Interviewer: The target is a four helix bundle protein from Hymenobacter: MHDYRELRVWQDAINLAVEVYQLTSLFPSSEKFNLVSQMNRAAVLVGSNIGEGAGRASNAEFTQFLHYASGSCTELITQIVIAERLGFASKEGAETVSARVQSVHRQIISLIQTLRKG

The starting nanobody, numbered sequentially along its chain, is: EVQLVESGGGLVQTGGSLRLSCTASGSISFKNSAGWYRQVPGTQYELVAGIILGGLLQYEDSVKGRFTISRDNAKNTLYLQMNSLKPEDTGMYYCAGASSSTYELSWGQGTQVTVSS

A model of the two together, with the target as the first chain:
Amino acid sequence: MHDYRELRVWQDAINLAVEVYQLTSLFPSSEKFNLVSQMNRAAVLVGSNIGEGAGRASNAEFTQFLHYASGSCTELITQIVIAERLGFASKEGAETVSARVQSVHRQIISLIQTLRKG
Amino acid sequence: EVQLVESGGGLVQTGGSLRLSCTASGSISFKNSAGWYRQVPGTQYELVAGIILGGLLQYEDSVKGRFTISRDNAKNTLYLQMNSLKPEDTGMYYCAGASSSTYELSWGQGTQVTVSS
């Protein structure tokens, strides 16, 4: 079992969540309980699922939670595209945060592959 | 309590310049998220310029190249340098900063900018 707090992917997922909160902070207040809430939740779930999976006894359980984290990454990417199309996020802000999500997503997939080799 | 104080608005001719300032106090700062919003009467508020993600600058398309957002964290002050002003830039301008504990934006009372032909 790994100390999940030492995993690069977990650390990057925490940073991603903070960046998503900063991105959504400039959205219209009318979206506080709509798109803002949905995006912030998806961002938090990326790191939460990594941490929960790392606390499980088996690589198979860890892998299952990494798949959940992967799903939250794709959900978040979709929401960022929506936010840009609605004019809530600038193109530059959307691109920056999307690149961070994709980086974390690639790390999750790499970790899944590593766990399957063992 | 007064937490955000804007200044620097006024009447200016087309092509002119203005510099808006906004000083924050209490728990409000511009370190994480900061922005200038504007409203033409009868319309929605729109983000004119913002700072996020530790320094990424964002601009509405119509102001790119003409407006510059900046901050001085030591003075807890946010600025908007507005050059090459056009009549369509007329509106009430509000600064916004974030509480350190909630990430929610707080807004000032606004300063009027009027650009005449």

Designer: All structures here are predicted, and outcomes come from scoring their interfaces rather than from measurement.

Interviewer: How do the nanobody swaps S29T in CDR1 and L53W in CDR2 fare?

Designer: The variant underperforms the start in silico. Neither design docks reliably, so contacts cannot explain why.

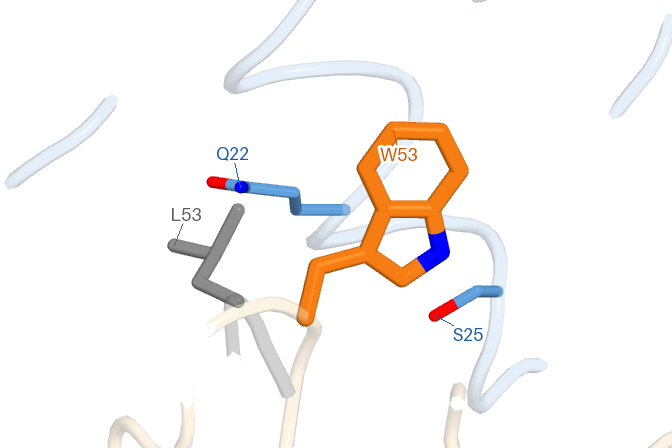
L53W near target Q22 and S25, with the old binder overlaid on the new pose, old side chain gray, new orange and target residues blue. Each close-up shows one of several predicted models, with close polar atoms joined by dashes; only those that persist from model to model count as bonds in the text.

Interviewer: What about S33Y in CDR1 with Y103H in CDR3?

Designer: It is inferior by the score, again without a dependable pose to interpret. The start remains the running best.

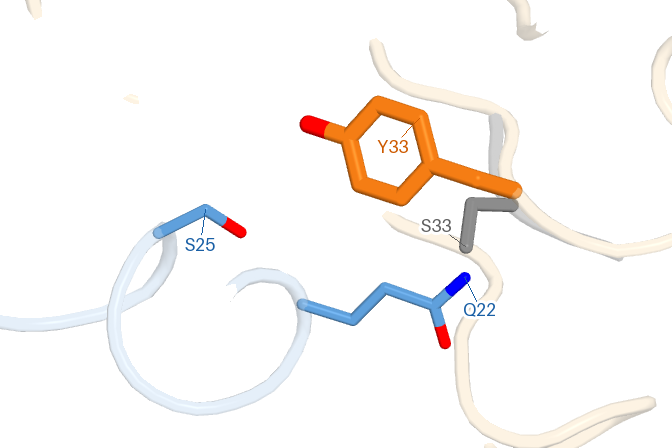
S33Y near target Q22 and S25, with the old binder overlaid on the new pose.

Interviewer: And S33A with G54S in CDR2?

Designer: These are predicted to be advantageous and give the new running best. A credible pose emerges: binder A33 rests against target Q22, and binder S54 hydrogen-bonds to target E19. Alanine plausibly fits close to the helix while serine offers the carboxylate a hydroxyl, though neither swap is isolated.

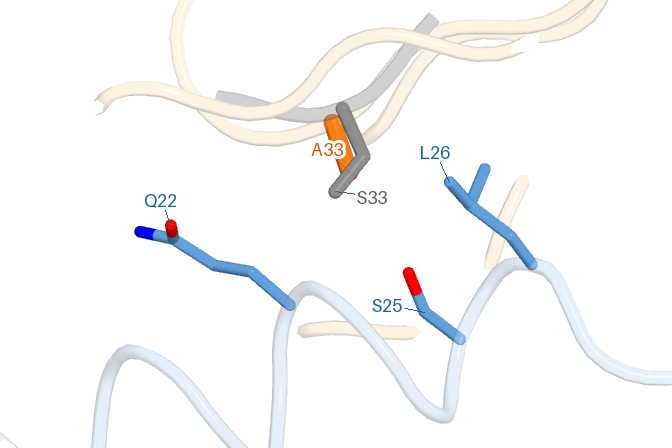
S33A with target Q22, S25 and L26.

Interviewer: What do N32M and A34L do in CDR1?

Designer: They are predicted to be very damaging and are dropped. Binder N32 and A34 only graze target Q22 and L26, respectively, yet with both enlarged the pose becomes uncertain. Space may be tight here.

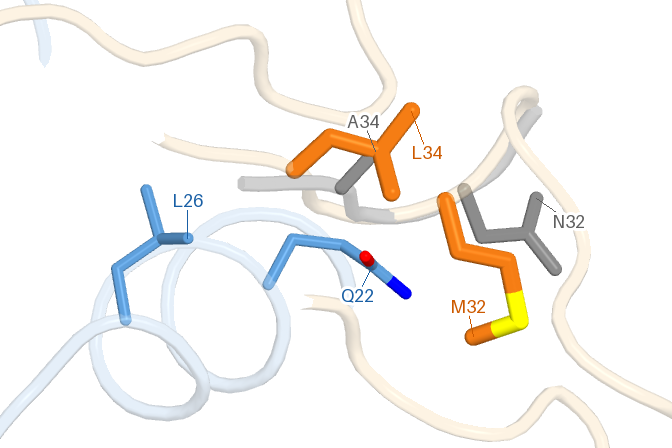
N32M and A34L with target Q22 and L26.

Interviewer: How about N32D with S54R?

Designer: That is expected to be a much weaker binder, and its placement is unreliable. Arginine could in principle pair with target E19, but may be too long to replace serine's hydrogen bond. Aspartate also brings a charge beside target Q22, so either swap could be responsible.

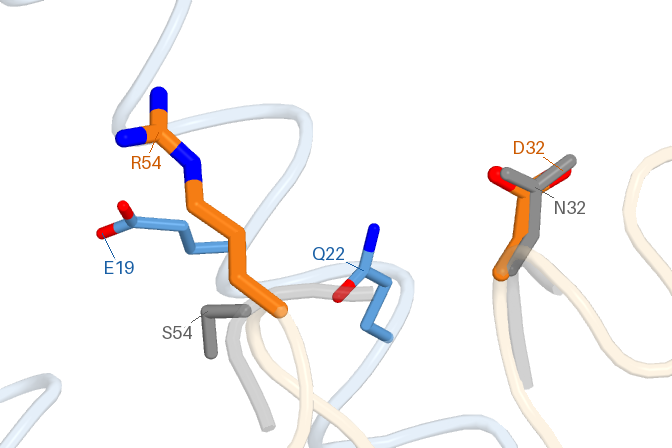
S54R and N32D with target E19 and Q22.

Interviewer: And I51Y in CDR2 with Y103F?

Designer: The pair underperforms badly in silico. In the running best, binder I51 brushes target L26 and binder Y103 lies against target Y21, whereas the variant has no trustworthy pose. The added ring or the lost hydroxyl could be at fault.

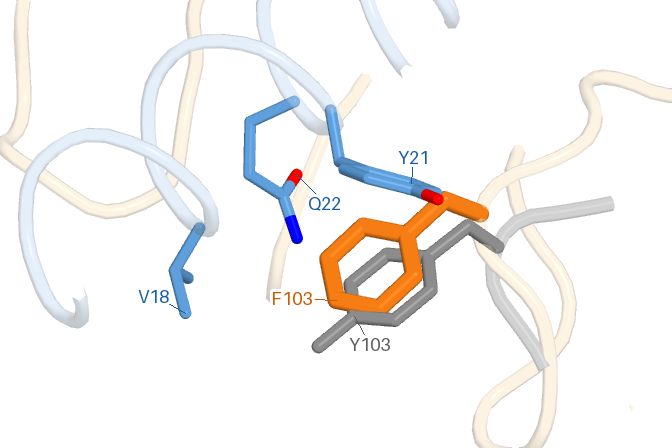
Y103F with target V18, Y21 and Q22.

Interviewer: What happens with Y103G and L105M in CDR3?

Designer: The variant is superior by the score and becomes the running best. Glycine gives up the contact with target Y21, while methionine lies against target S25 instead of leucine's partner, L26. Flexibility may help the loop settle. Alongside methionine, at least, the ring at 103 is dispensable.

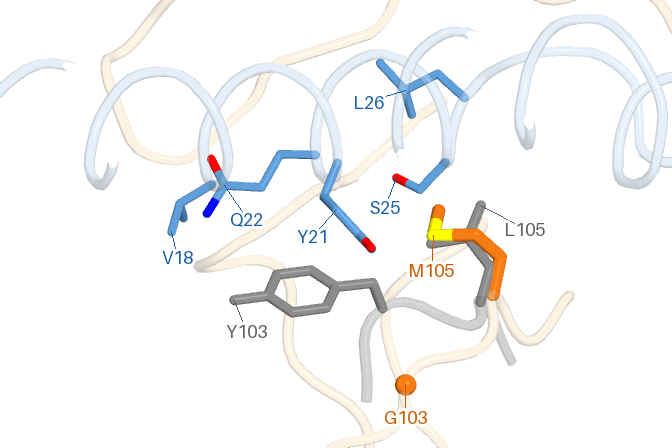
L105M and Y103G with target V18, Y21, Q22, S25 and L26.

Interviewer: What about N32Y, S54T and M105F together?

Designer: They are predicted to destabilize the complex greatly, leaving no convincing pose. The replaced residues meet target Q22, E19 and S25, respectively. Threonine keeps a hydroxyl, but its extra methyl or either new ring might crowd the helix.

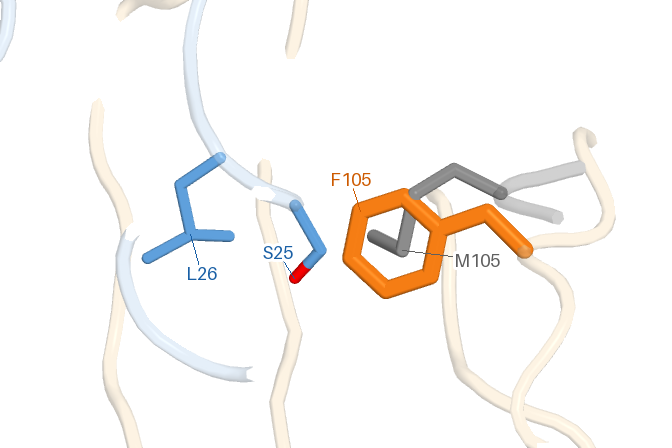
M105F with target S25 and L26.

Interviewer: And N32F with Y59R in CDR2?

Designer: By the score, it is far inferior. Binder F32 gains packing against target Y21 and Q22 and a backbone hydrogen bond to Q22, while R59 loses tyrosine's faint contact with target S90. The pose shifts, taking binder I52 and S54 off target E19 and binder L56 off target T96. The local gain apparently cannot repay those CDR2 losses.

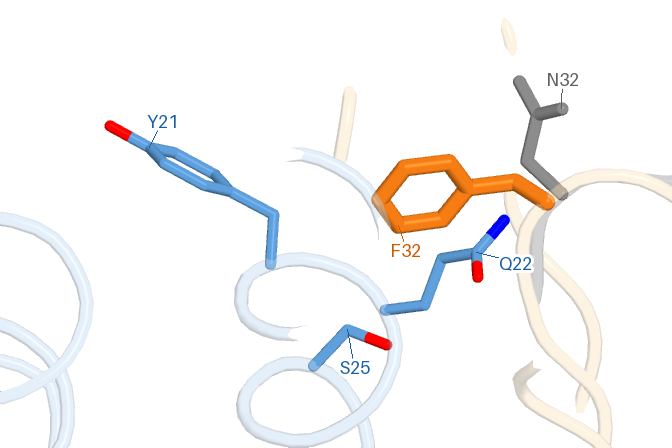
N32F with target Y21, Q22 and S25.

Interviewer: How do A34G, L53G and S101E fare, one in each CDR?

Designer: They outperform the running best in silico and are carried forward. Their own contacts hardly change: G34 still grazes target L26, G53 keeps the backbone hydrogen bond to target Q22, and position 101 still lacks a steady partner. However, binder N32 gains a hydrogen bond to Q22. Trimming side chains may let it approach, though no single swap can take credit.

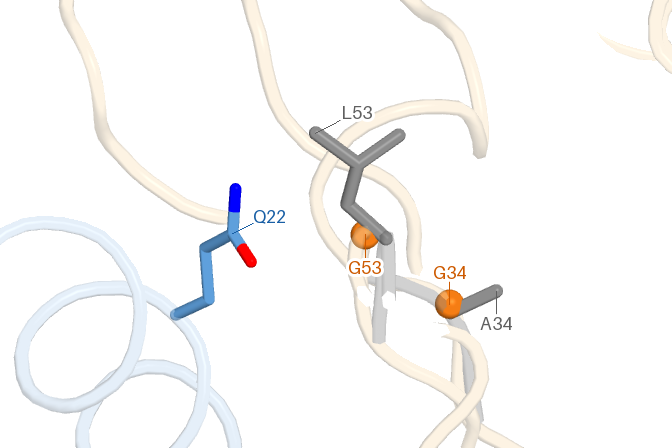
L53G and A34G with target Q22.

Interviewer: What about I52Y and G53Y in CDR2?

Designer: A far weaker binder is expected, with no reliable docking. Binder I52 normally nestles among target E19, Q22, L23 and L26, next to G53's backbone bond. Two tyrosines probably overfill that space.

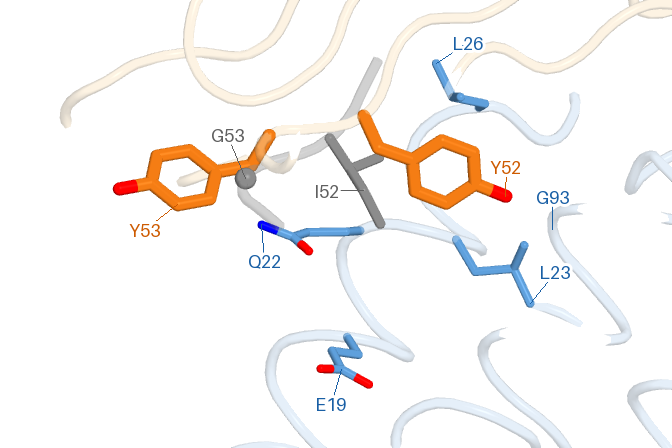
I52Y and G53Y with target E19, Q22, L23, L26 and G93.

Interviewer: And Y59Q with M105Q?

Designer: These are predicted to be highly damaging. Binder Q59 still skims target S90, and Q105 trades methionine's packing for a hydrogen bond to the backbone of target S25. Meanwhile, binder Q58 gains contact with target L26 but loses its bond to the S90 backbone. The new contacts seem poor compensation.

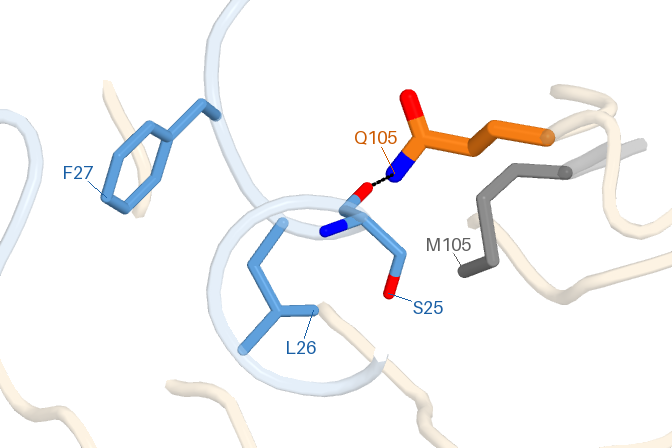
M105Q with target S25, L26 and F27.

Interviewer: What do G53L and L57T in CDR2 do with S99D in CDR3?

Designer: They underperform by a wide margin in silico. Binder L53 keeps the backbone bond to target Q22, but binder N32 loses both its hydrogen bond and its packing there. T57 gives up a light touch on target S90, and position 99 has no lasting contact either way.

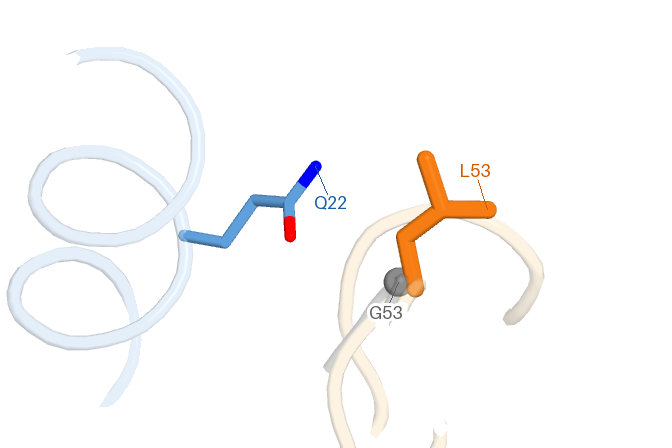
G53L with target Q22.

Interviewer: How about S54A and Q58L in CDR2?

Designer: The pair is predicted to destabilize the complex severely, and the pose becomes doubtful. Alanine lacks the hydroxyl that bonds to target E19. Leucine might mimic glutamine's packing against target L23, but its side chain cannot hydrogen-bond to target S90. Losing these polar anchors is a likely cause.

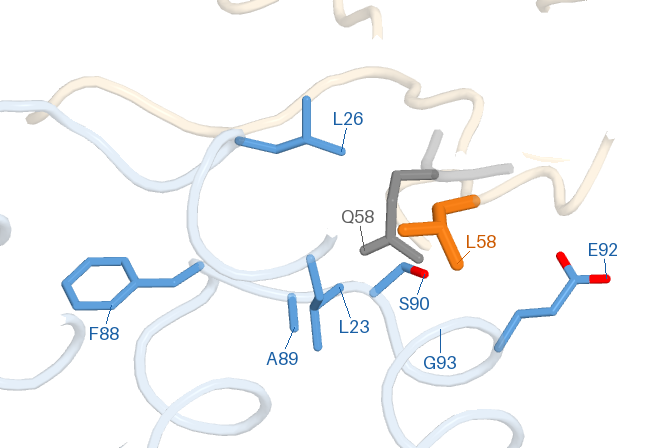
Q58L with target L23, L26, F88, A89, S90, E92 and G93.

Interviewer: And S54F with L56I, also in CDR2?

Designer: This variant is greatly inferior by the score and cannot be placed with confidence. Phenylalanine puts a nonpolar ring where serine bonds to target E19. Isoleucine branches nearer the backbone, which may spoil leucine's fit against target G93 and T96.

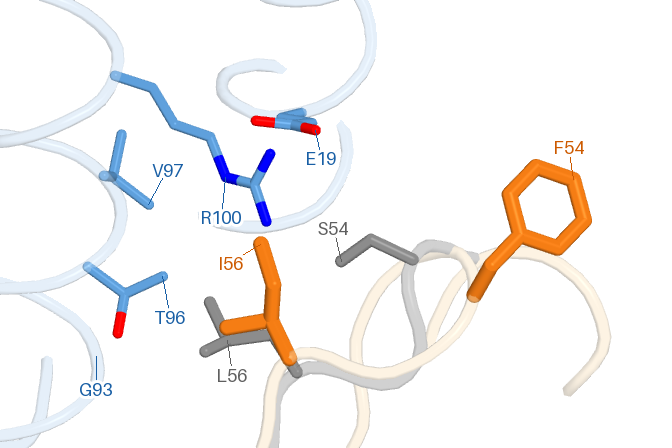
L56I and S54F with target E19, G93, T96, V97 and R100.

Interviewer: What about G53L with S99D?

Designer: It is expected to be a much weaker binder than the running best, even without L57T. Position 53 keeps its backbone bond, but binder N32 again loses its hydrogen bond to target Q22. Since binder D99 has no steady contact, leucine's bulk is the likelier cause, although the added charge is not ruled out.

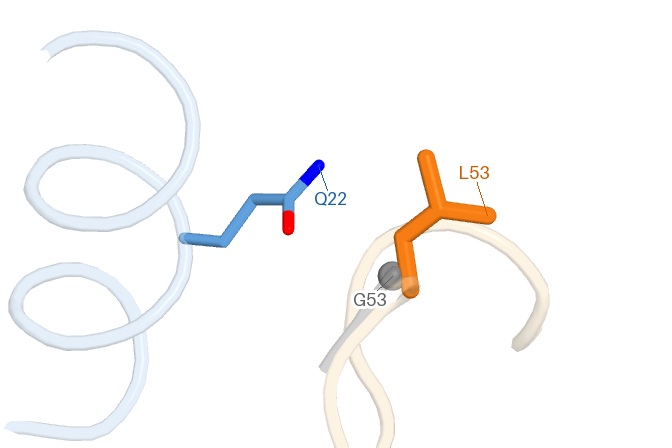
G53L with target Q22.

Interviewer: Which design is best overall?

Designer: The one carrying S33A, A34G, L53G, G54S, S101E, Y103G and L105M. It far outperforms the start in silico and has a confidently predicted interface: EVQLVESGGGLVQTGGSLRLSCTASGSISFKNAGGWYRQVPGTQYELVAGIIGSGLLQYEDSVKGRFTISRDNAKNTLYLQMNSLKPEDTGMYYCAGASSETGEMSWGQGTQVTVSS

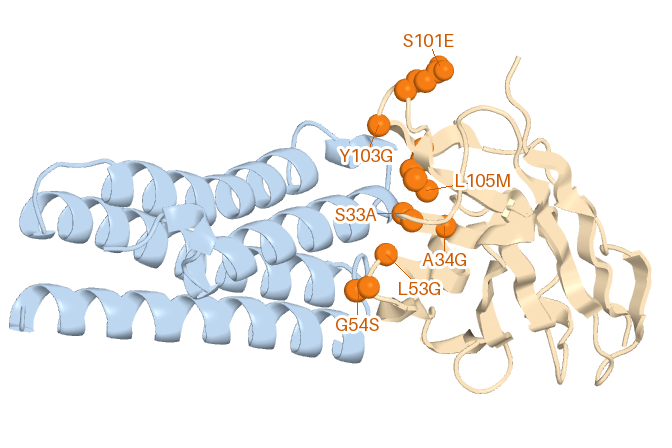
The final complex, with the target pale blue, the binder pale orange and side chains that differ from the start as orange spheres.

Interviewer: What does this target want from a binder?

Designer: The predictions favor a CDR2 that fits closely against the helices. It offers aliphatic I52 to target E19, Q22, L23 and L26, and L56 to target G93 and T96. Its polar anchors are a small hydroxyl at 54 for target E19 and an amide at 58 for target S90. Target Q22 takes hydrogen bonds from binder N32 and the G53 backbone, with small residues favored at 33 and 34.

In CDR3, flexible M105 lies against target S25, and E104 forms a salt bridge with target K32. In the framework, Y37 bonds to the backbone of target L26, L47 rests against that leucine, and K64 pairs with target E92. No variant tests E104 or these framework residues.

Because the swaps come in groups, individual preferences remain inferences. Still, the predictions favor avoiding added bulk at binder positions 32 to 34 and 51 to 54, and preserving the hydrogen bonds to target E19, Q22 and S90.